# Minibinder design against a cyanobacterial DUF4258 protein

An arginine projects from a helix of the target, a DUF4258 domain-containing protein from Cyanophyceae, and forms a basic patch with neighbouring arginines and a histidine. Beside it lies a largely hydrophobic sheet. The starting design, a 64-residue minibinder, pairs a short strand with the target's backbone, lays its first helix across the sheet and turns its second helix toward the basic patch. All structures here, and every gain or loss of binding, come from computation and have not been checked by experiment.

Target sequence: MNTHKQIQQIAATDELLDQAITLTPIRKPKDLNHLQRRQQQRAISNDMIRVAIAYGQQRSDRHGAIIYTLSDRQLKTSPYAKFTDTLRGLQVICLQDFQNLQILTTYWNFDSKRKARK

Starting design: PLHFYLNYGLSPELIRRWAEFVRDEGDRNIFRVFLEDVEDQPGIWEELSPETRRIVEQTRRRLQ

Each variant is made from the incumbent, the best design so far, and compared with it.

Variant 1. In p.Arg17Lys+p.Asp27Ser, the original arginine on helix 1 rests against target Leu95 and hydrogen-bonds to the backbone of target His63, while the loop aspartate has no lasting contact. The pair is predicted to weaken binding, and no reliable bound structure emerges. Lysine may lack the reach and hydrogen-bonding geometry of arginine, though the replacements are not tested separately.

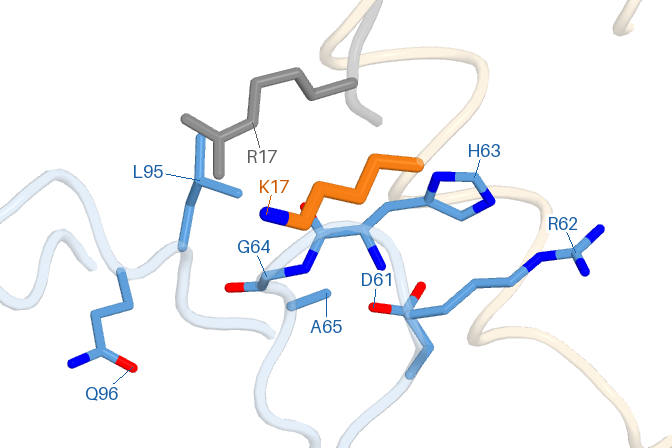
Close-up of p.Arg17Lys laid onto the incumbent's pose near target His63 and Leu95, with the old side chain gray, the new one orange and target residues blue. In every panel, a dashed line is a polar contact in that particular model; only those that persist from model to model count as bonds in the text.

Variant 2. The replacements p.His3Phe+p.Trp18Gln alter a strand histidine that touches target Thr22 and a helix 1 tryptophan that covers target Leu104 and Thr105. Predicted binding weakens sharply. The binder cannot be placed with confidence; losing a broad aromatic surface over the sheet is a plausible cause, but either replacement could contribute.

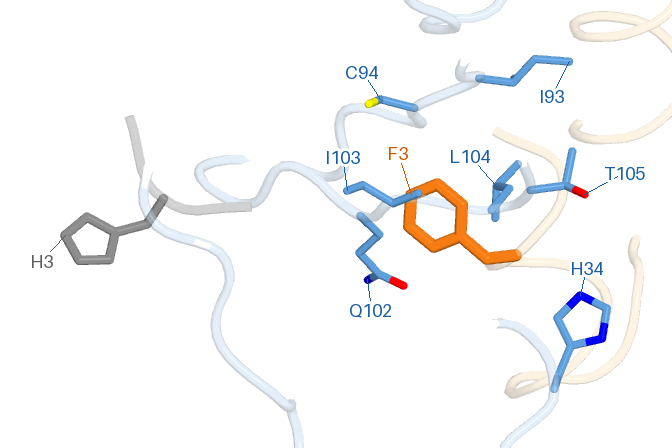
The p.His3Phe replacement overlaid on the incumbent's pose, with target residues including Cys94, Gln102 and Ile103.

Variant 3. On helix 2, p.Asp37Pro replaces an aspartate that forms salt bridges with target Arg38 and Arg42, hydrogen-bonds to Thr105 and leans on His34. This is predicted to weaken binding. The new contacts are uncertain, but proline has no charge and no backbone amide hydrogen, so it probably both removes the polar network and disturbs the helix.

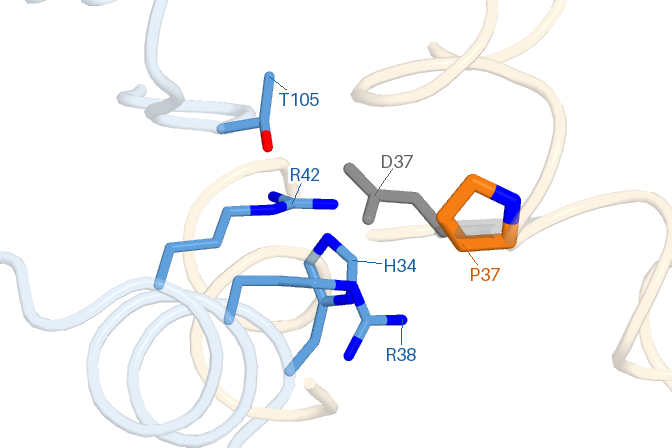
The p.Asp37Pro replacement superimposed on the incumbent's pose beside target His34, Arg38, Arg42 and Thr105.

Variant 4. With p.Pro1Tyr+p.Arg23Leu, the binder exchanges its terminal proline, which lies against target Ala20, and a helix 1 arginine that only grazes target His63. Predicted binding is essentially unchanged, and neither replacement is kept. Binder Tyr1 hydrogen-bonds to target Thr22, Leu23 finds no stable partner, and binder Arg17 loses its bond to the target His63 backbone. These peripheral changes may cancel or simply matter little.

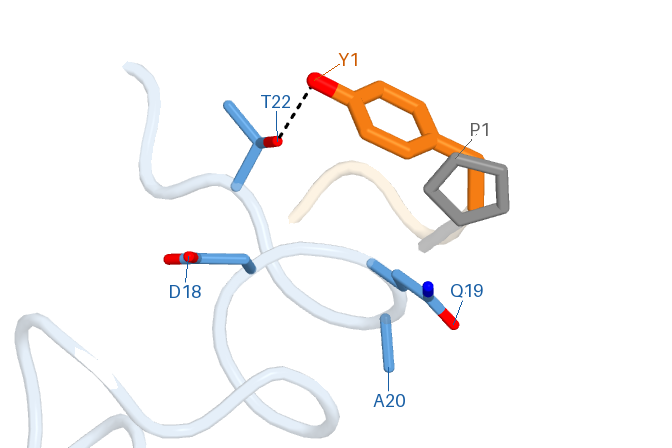
The p.Pro1Tyr replacement with target Asp18, Gln19, Ala20 and Thr22.

Variant 5. Here p.Trp18Gln is made alone, at the tryptophan over target Leu104 and Thr105. Binding is predicted to weaken, and the docking arrangement is unresolved. A smaller, polar glutamine probably covers this part of the sheet poorly. The loss is milder than in variant 2, suggesting that p.His3Phe adds a cost there.

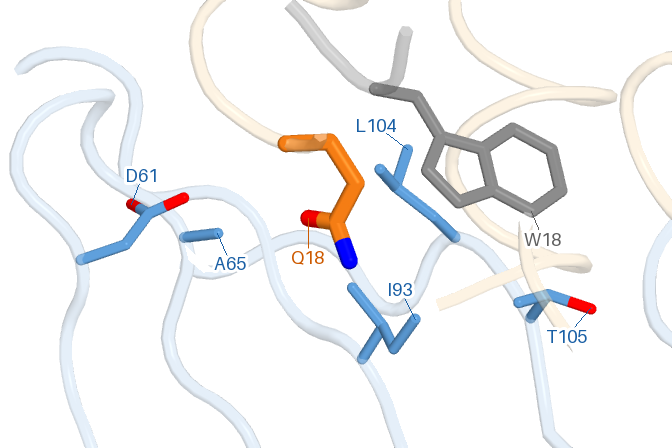
The p.Trp18Gln replacement laid onto the incumbent's pose near target Ile93, Leu104 and Thr105.

Variant 6. The pair p.Asp37Gly+p.Asp40Asn changes acids on helix 2: Asp37 pairs with target Arg38 and Arg42, and Asp40 with target Arg37 and Arg38. The prediction is weaker binding, without a dependable model of the complex. Removing negative charge opposite the arginines is the likely reason, and glycine may also loosen the helix.

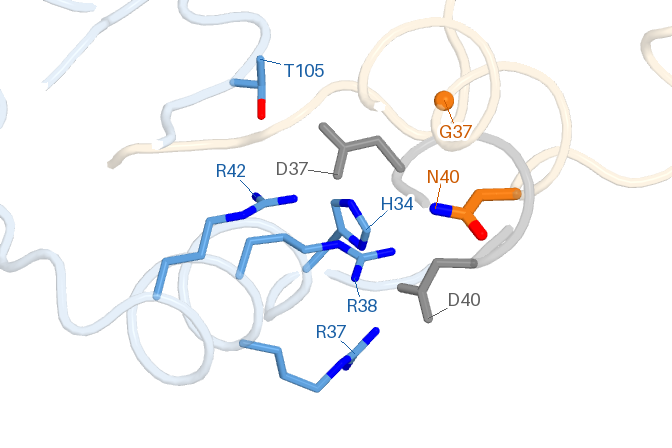
The p.Asp37Gly+p.Asp40Asn replacements with target Arg37, Arg38 and Arg42.

Variant 7. In p.Leu6Gln+p.Asp37Glu, the old strand leucine contacts target Leu35 and shares a backbone hydrogen bond with target Thr24, while the aspartate engages the basic patch. Together the replacements are predicted to weaken binding. No trustworthy pose is available to separate the possible causes, a polar group at a hydrophobic contact and a longer acid among the arginines.

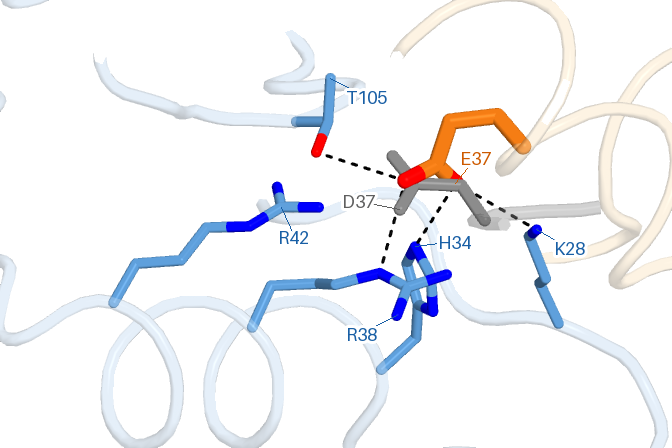
The p.Asp37Glu replacement with target Lys28, His34, Arg38, Arg42 and Thr105.

Variant 8. The combination p.Asp37Glu+p.Gln58Glu changes the same salt-bridging aspartate and a helix 3 glutamine with no regular target contact. Predicted binding weakens, and the binder's position is uncertain. Since p.Asp37Glu is shared with variant 7, it is the likelier cause, although it is never tested alone. Glutamate preserves the charge, so side-chain length seems to matter too.

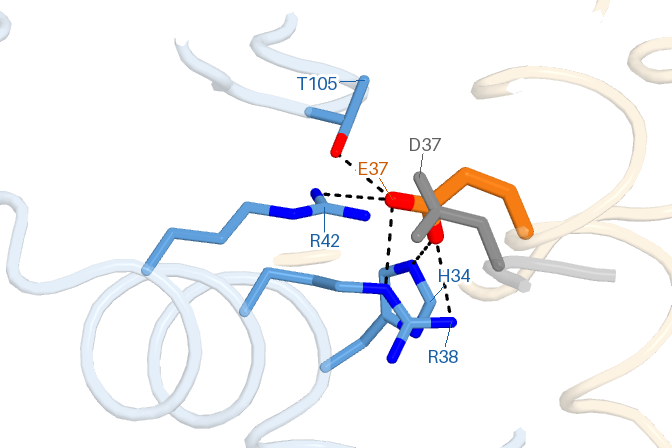
The p.Asp37Glu replacement beside target His34, Arg38, Arg42 and Thr105.

Variant 9. The replacement p.Val33Ala shortens a helix 2 side chain that sits against target Tyr107. It is predicted to weaken binding greatly. Modelling gives no firm placement, but alanine is probably too small to maintain the hydrophobic contact with the tyrosine ring.

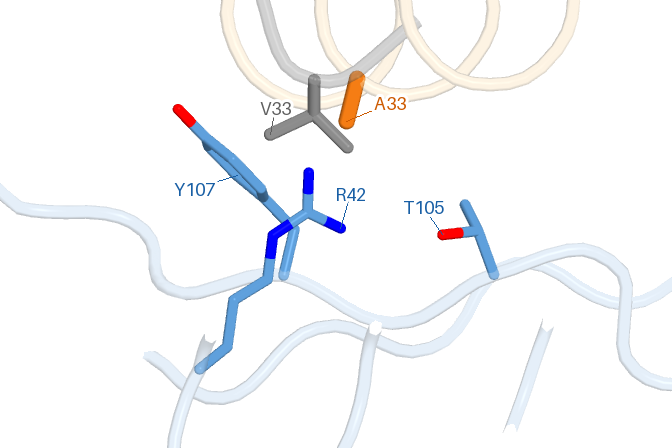
The p.Val33Ala replacement with target Arg42, Thr105 and Tyr107.

Variant 10. In the loop after the binder's strand, p.Gly9Glu replaces a glycine that just brushes target His34. This is predicted to strengthen binding greatly, and the variant becomes the incumbent. Glu9 forms a salt bridge with target Lys28, while binder Tyr8 loses contact with target Gln36. The gain probably comes from placing an acid within reach of a positively charged stretch of the target.

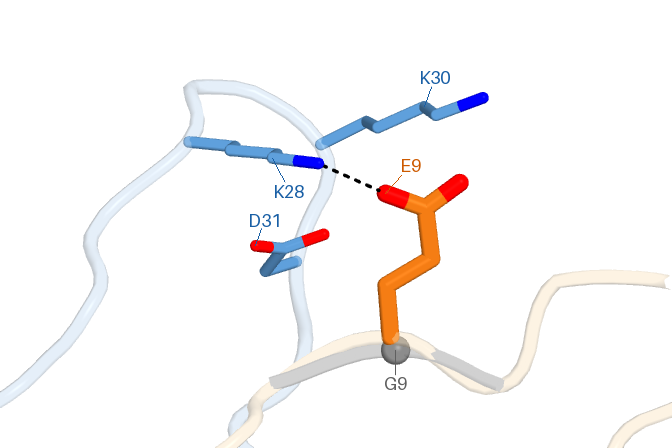
The p.Gly9Glu replacement with target Lys28, Lys30 and Asp31.

Variant 11. In p.Phe4Met+p.Asp24Asn, the strand phenylalanine occupies a pocket lined by target Ile21, Leu23, Ile53, Tyr68, Cys94, Leu101 and Ile103; the helix 1 aspartate pairs with target Arg62 and hydrogen-bonds to His63. Predicted binding stays about level, so the incumbent stands. Met4 retains backbone bonds to target Thr22 and Thr24 and still reaches Ile53, Cys94, Leu101 and Ile103, whereas Asn24 disengages. A flexible hydrophobe apparently suffices in the pocket, and the aspartate's contacts seem dispensable.

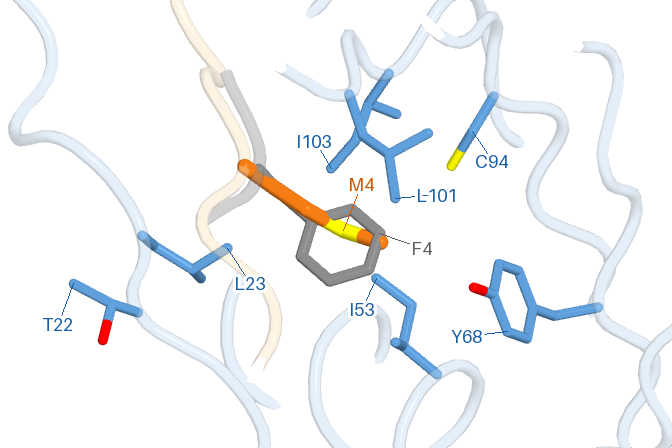
The p.Phe4Met replacement among target Ile53, Tyr68, Cys94, Leu101 and Ile103.

Variant 12. The pair p.Tyr5Arg+p.Glu25Lys replaces a strand tyrosine touching target Thr24, Ile26, Asn100 and Gln102, and a helix 1 glutamate paired with target Arg59. Binding is predicted to weaken. Arg5 keeps the backbone pairing but leaves target Thr24 and Ile26, Lys25 rests on target Asp61 without the former salt bridge, and binder Phe4 loses target Tyr68. Both reduced packing and added positive charge against a basic surface could be responsible.

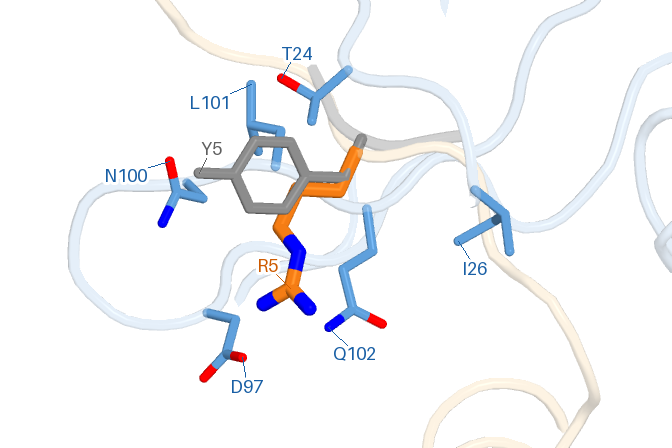
The p.Tyr5Arg replacement with target Thr24, Ile26, Asn100 and Gln102.

Variant 13. With p.Leu10Arg, a loop leucine lying against target His34 becomes long and charged. The computed result is weaker binding. Arg10 moves to target Leu104, touching it and hydrogen-bonding to its backbone, and binder Val33, Glu36 and Asp40 gain contacts with target Thr105, Arg38 and His34, respectively. These additions do not explain the loss, which may reflect the missing leucine contact or a positive charge near the basic patch.

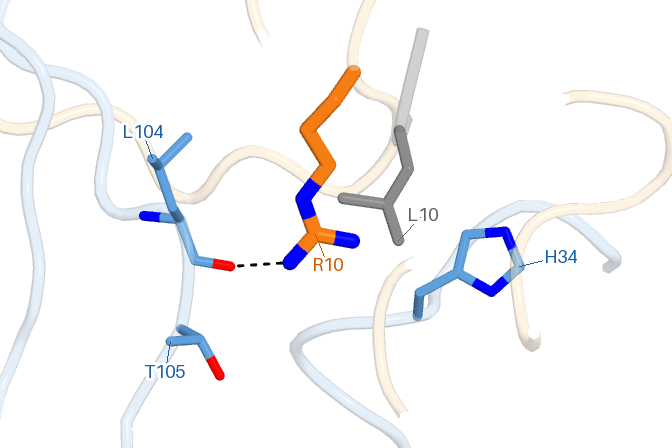
The p.Leu10Arg replacement with target His34, Leu104 and Thr105.

Variant 14. On helix 1, p.Phe21Tyr adds a hydroxyl to a ring that lies on target Asp61, Ala65, Ile67 and Ile93. It is predicted to weaken binding severely. Tyr21 keeps these neighbours except Ile93. A likely explanation is that the hydroxyl crowds a mostly nonpolar surface and sheds water without gaining a hydrogen bond.

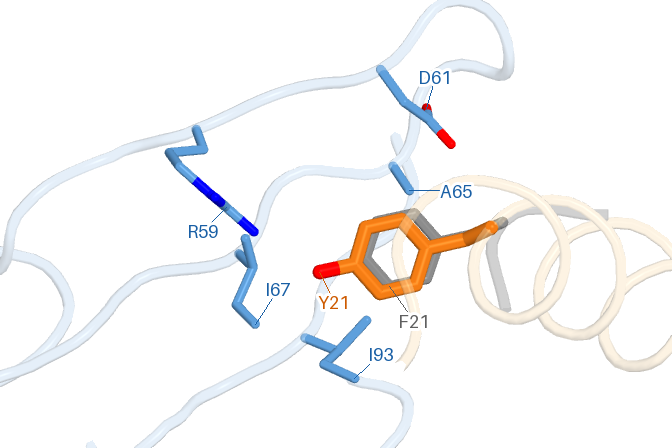
The p.Phe21Tyr replacement with target Asp61, Ala65, Ile67 and Ile93.

Variant 15. The replacement p.Arg32Leu alters a helix 2 arginine in only glancing contact with target Phe110. Much weaker binding is predicted, and the complex cannot be modelled reliably. So slight a contact does not account for the result; the arginine might instead support the binder's own fold.

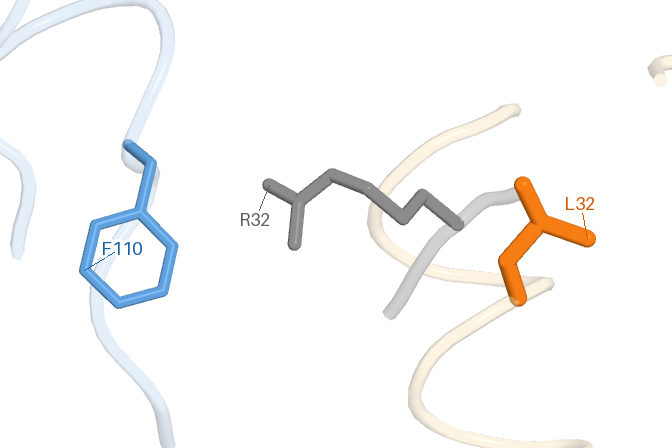
The p.Arg32Leu replacement beside target Phe110.

Variant 16. In p.Leu10Ile, the loop leucine against target His34 is exchanged for its isomer. Predicted binding weakens. Ile10 still touches His34, but binder Tyr5 loses target Ile26. Branching closer to the backbone may shift the loop and adjoining strand; together with variant 13, this suggests a preference for leucine's particular shape.

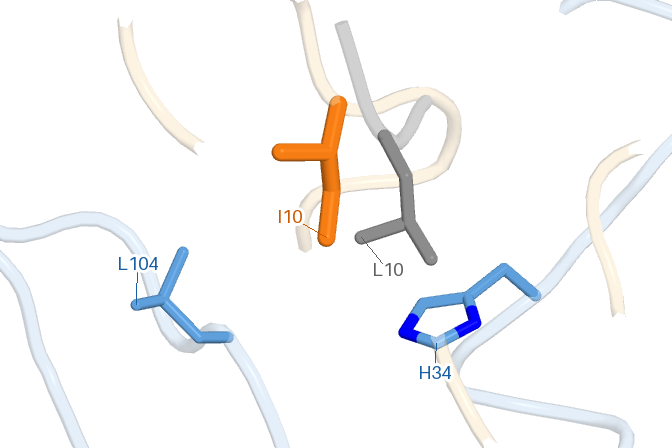
The p.Leu10Ile replacement with target His34 and Leu104.

Variant 17. The combination p.Tyr8Asp+p.Trp18Tyr changes a loop tyrosine now touching target Ile26 and Asn33, and the tryptophan over target Leu104 and Thr105. It is predicted to strengthen binding, and both replacements join p.Gly9Glu in the incumbent. Asp8 makes a backbone-to-backbone hydrogen bond with target His34, and Tyr18 preserves the tryptophan's contacts. Binder Glu9 gains a salt bridge with target Arg37, while Phe4 loses target Tyr68. The more acidic loop may fit the basic helix better while tyrosine supplies the ring that glutamine lacks, but neither replacement can be credited alone.

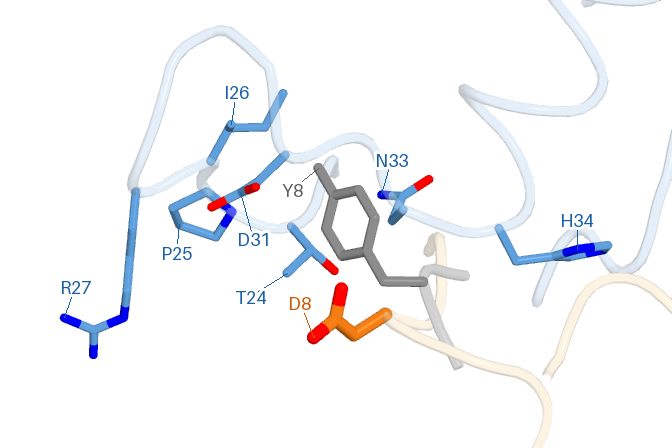
The p.Tyr8Asp replacement with target Ile26, Arg27, Asn33 and His34.

Variant 18. On the strand, p.Tyr5Asn replaces a tyrosine that rests on target Asn100 and pairs through its backbone with target Leu101 and Ile103. Binding is predicted to weaken greatly, and the incumbent is retained. Asn5 keeps the backbone bonds but touches target Ile26 instead of Asn100. Binder Phe4 regains target Tyr68, Leu6 bonds to the target Ile26 backbone, and Glu9 pairs with target Lys28. The contacts do not readily explain so large a loss, though this result and variant 12 both fit a need for the aromatic ring.

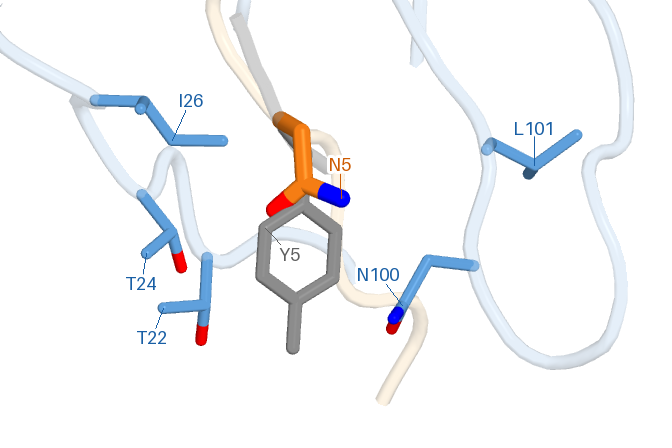
The p.Tyr5Asn replacement with target Thr24, Ile26, Asn100 and Leu101.

## Best design

The overall best is variant 17, which differs from the start by p.Tyr8Asp+p.Gly9Glu+p.Trp18Tyr. It is predicted to bind far more strongly than the starting design, and its interface is modelled with confidence.

Final sequence: PLHFYLNDELSPELIRRYAEFVRDEGDRNIFRVFLEDVEDQPGIWEELSPETRRIVEQTRRRLQ

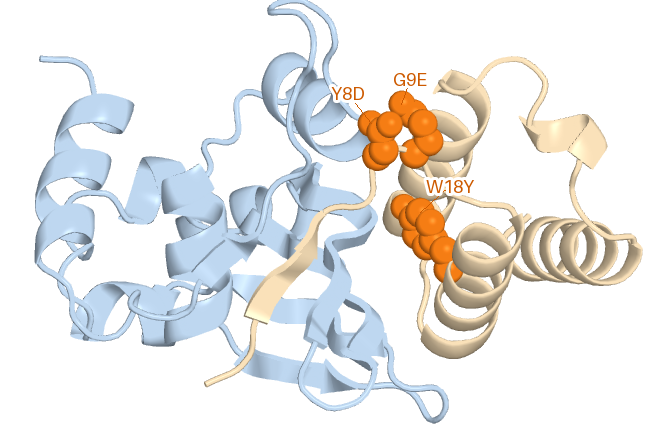
The whole final complex, with the target pale blue, the binder pale orange and the side chains that differ from the start as orange spheres.

## What the target wants from a binder

Opposite the target's basic helix, the predictions favour acids. Binder Glu36, Asp37 and Asp40 meet the cluster of target Arg37, Arg38 and Arg42, and every variant that replaces Asp37 fares worse, even with glutamate. Glutamate at binder position 9 is the only gain isolated to a single replacement. In the same loop, Asp8 is favoured in combination with Tyr18, and leucine is preferred at position 10 against target His34.

Along the sheet, the predictions favour well-fitted hydrophobic side chains. The binder's strand pairs with the target backbone, placing phenylalanine, or possibly methionine, in the pocket at position 4 and tyrosine at position 5. The helices do best with an aromatic residue at position 18 over target Leu104, phenylalanine at 21 over target Ile67 and Ile93, and valine at 33 against target Tyr107.

The predictions disfavour small or polar substitutes for these packing residues, including a mere hydroxyl on binder Phe21, as well as added positive charge near the target's arginines. Binder Arg32 is also best retained, although its contacts do not show why.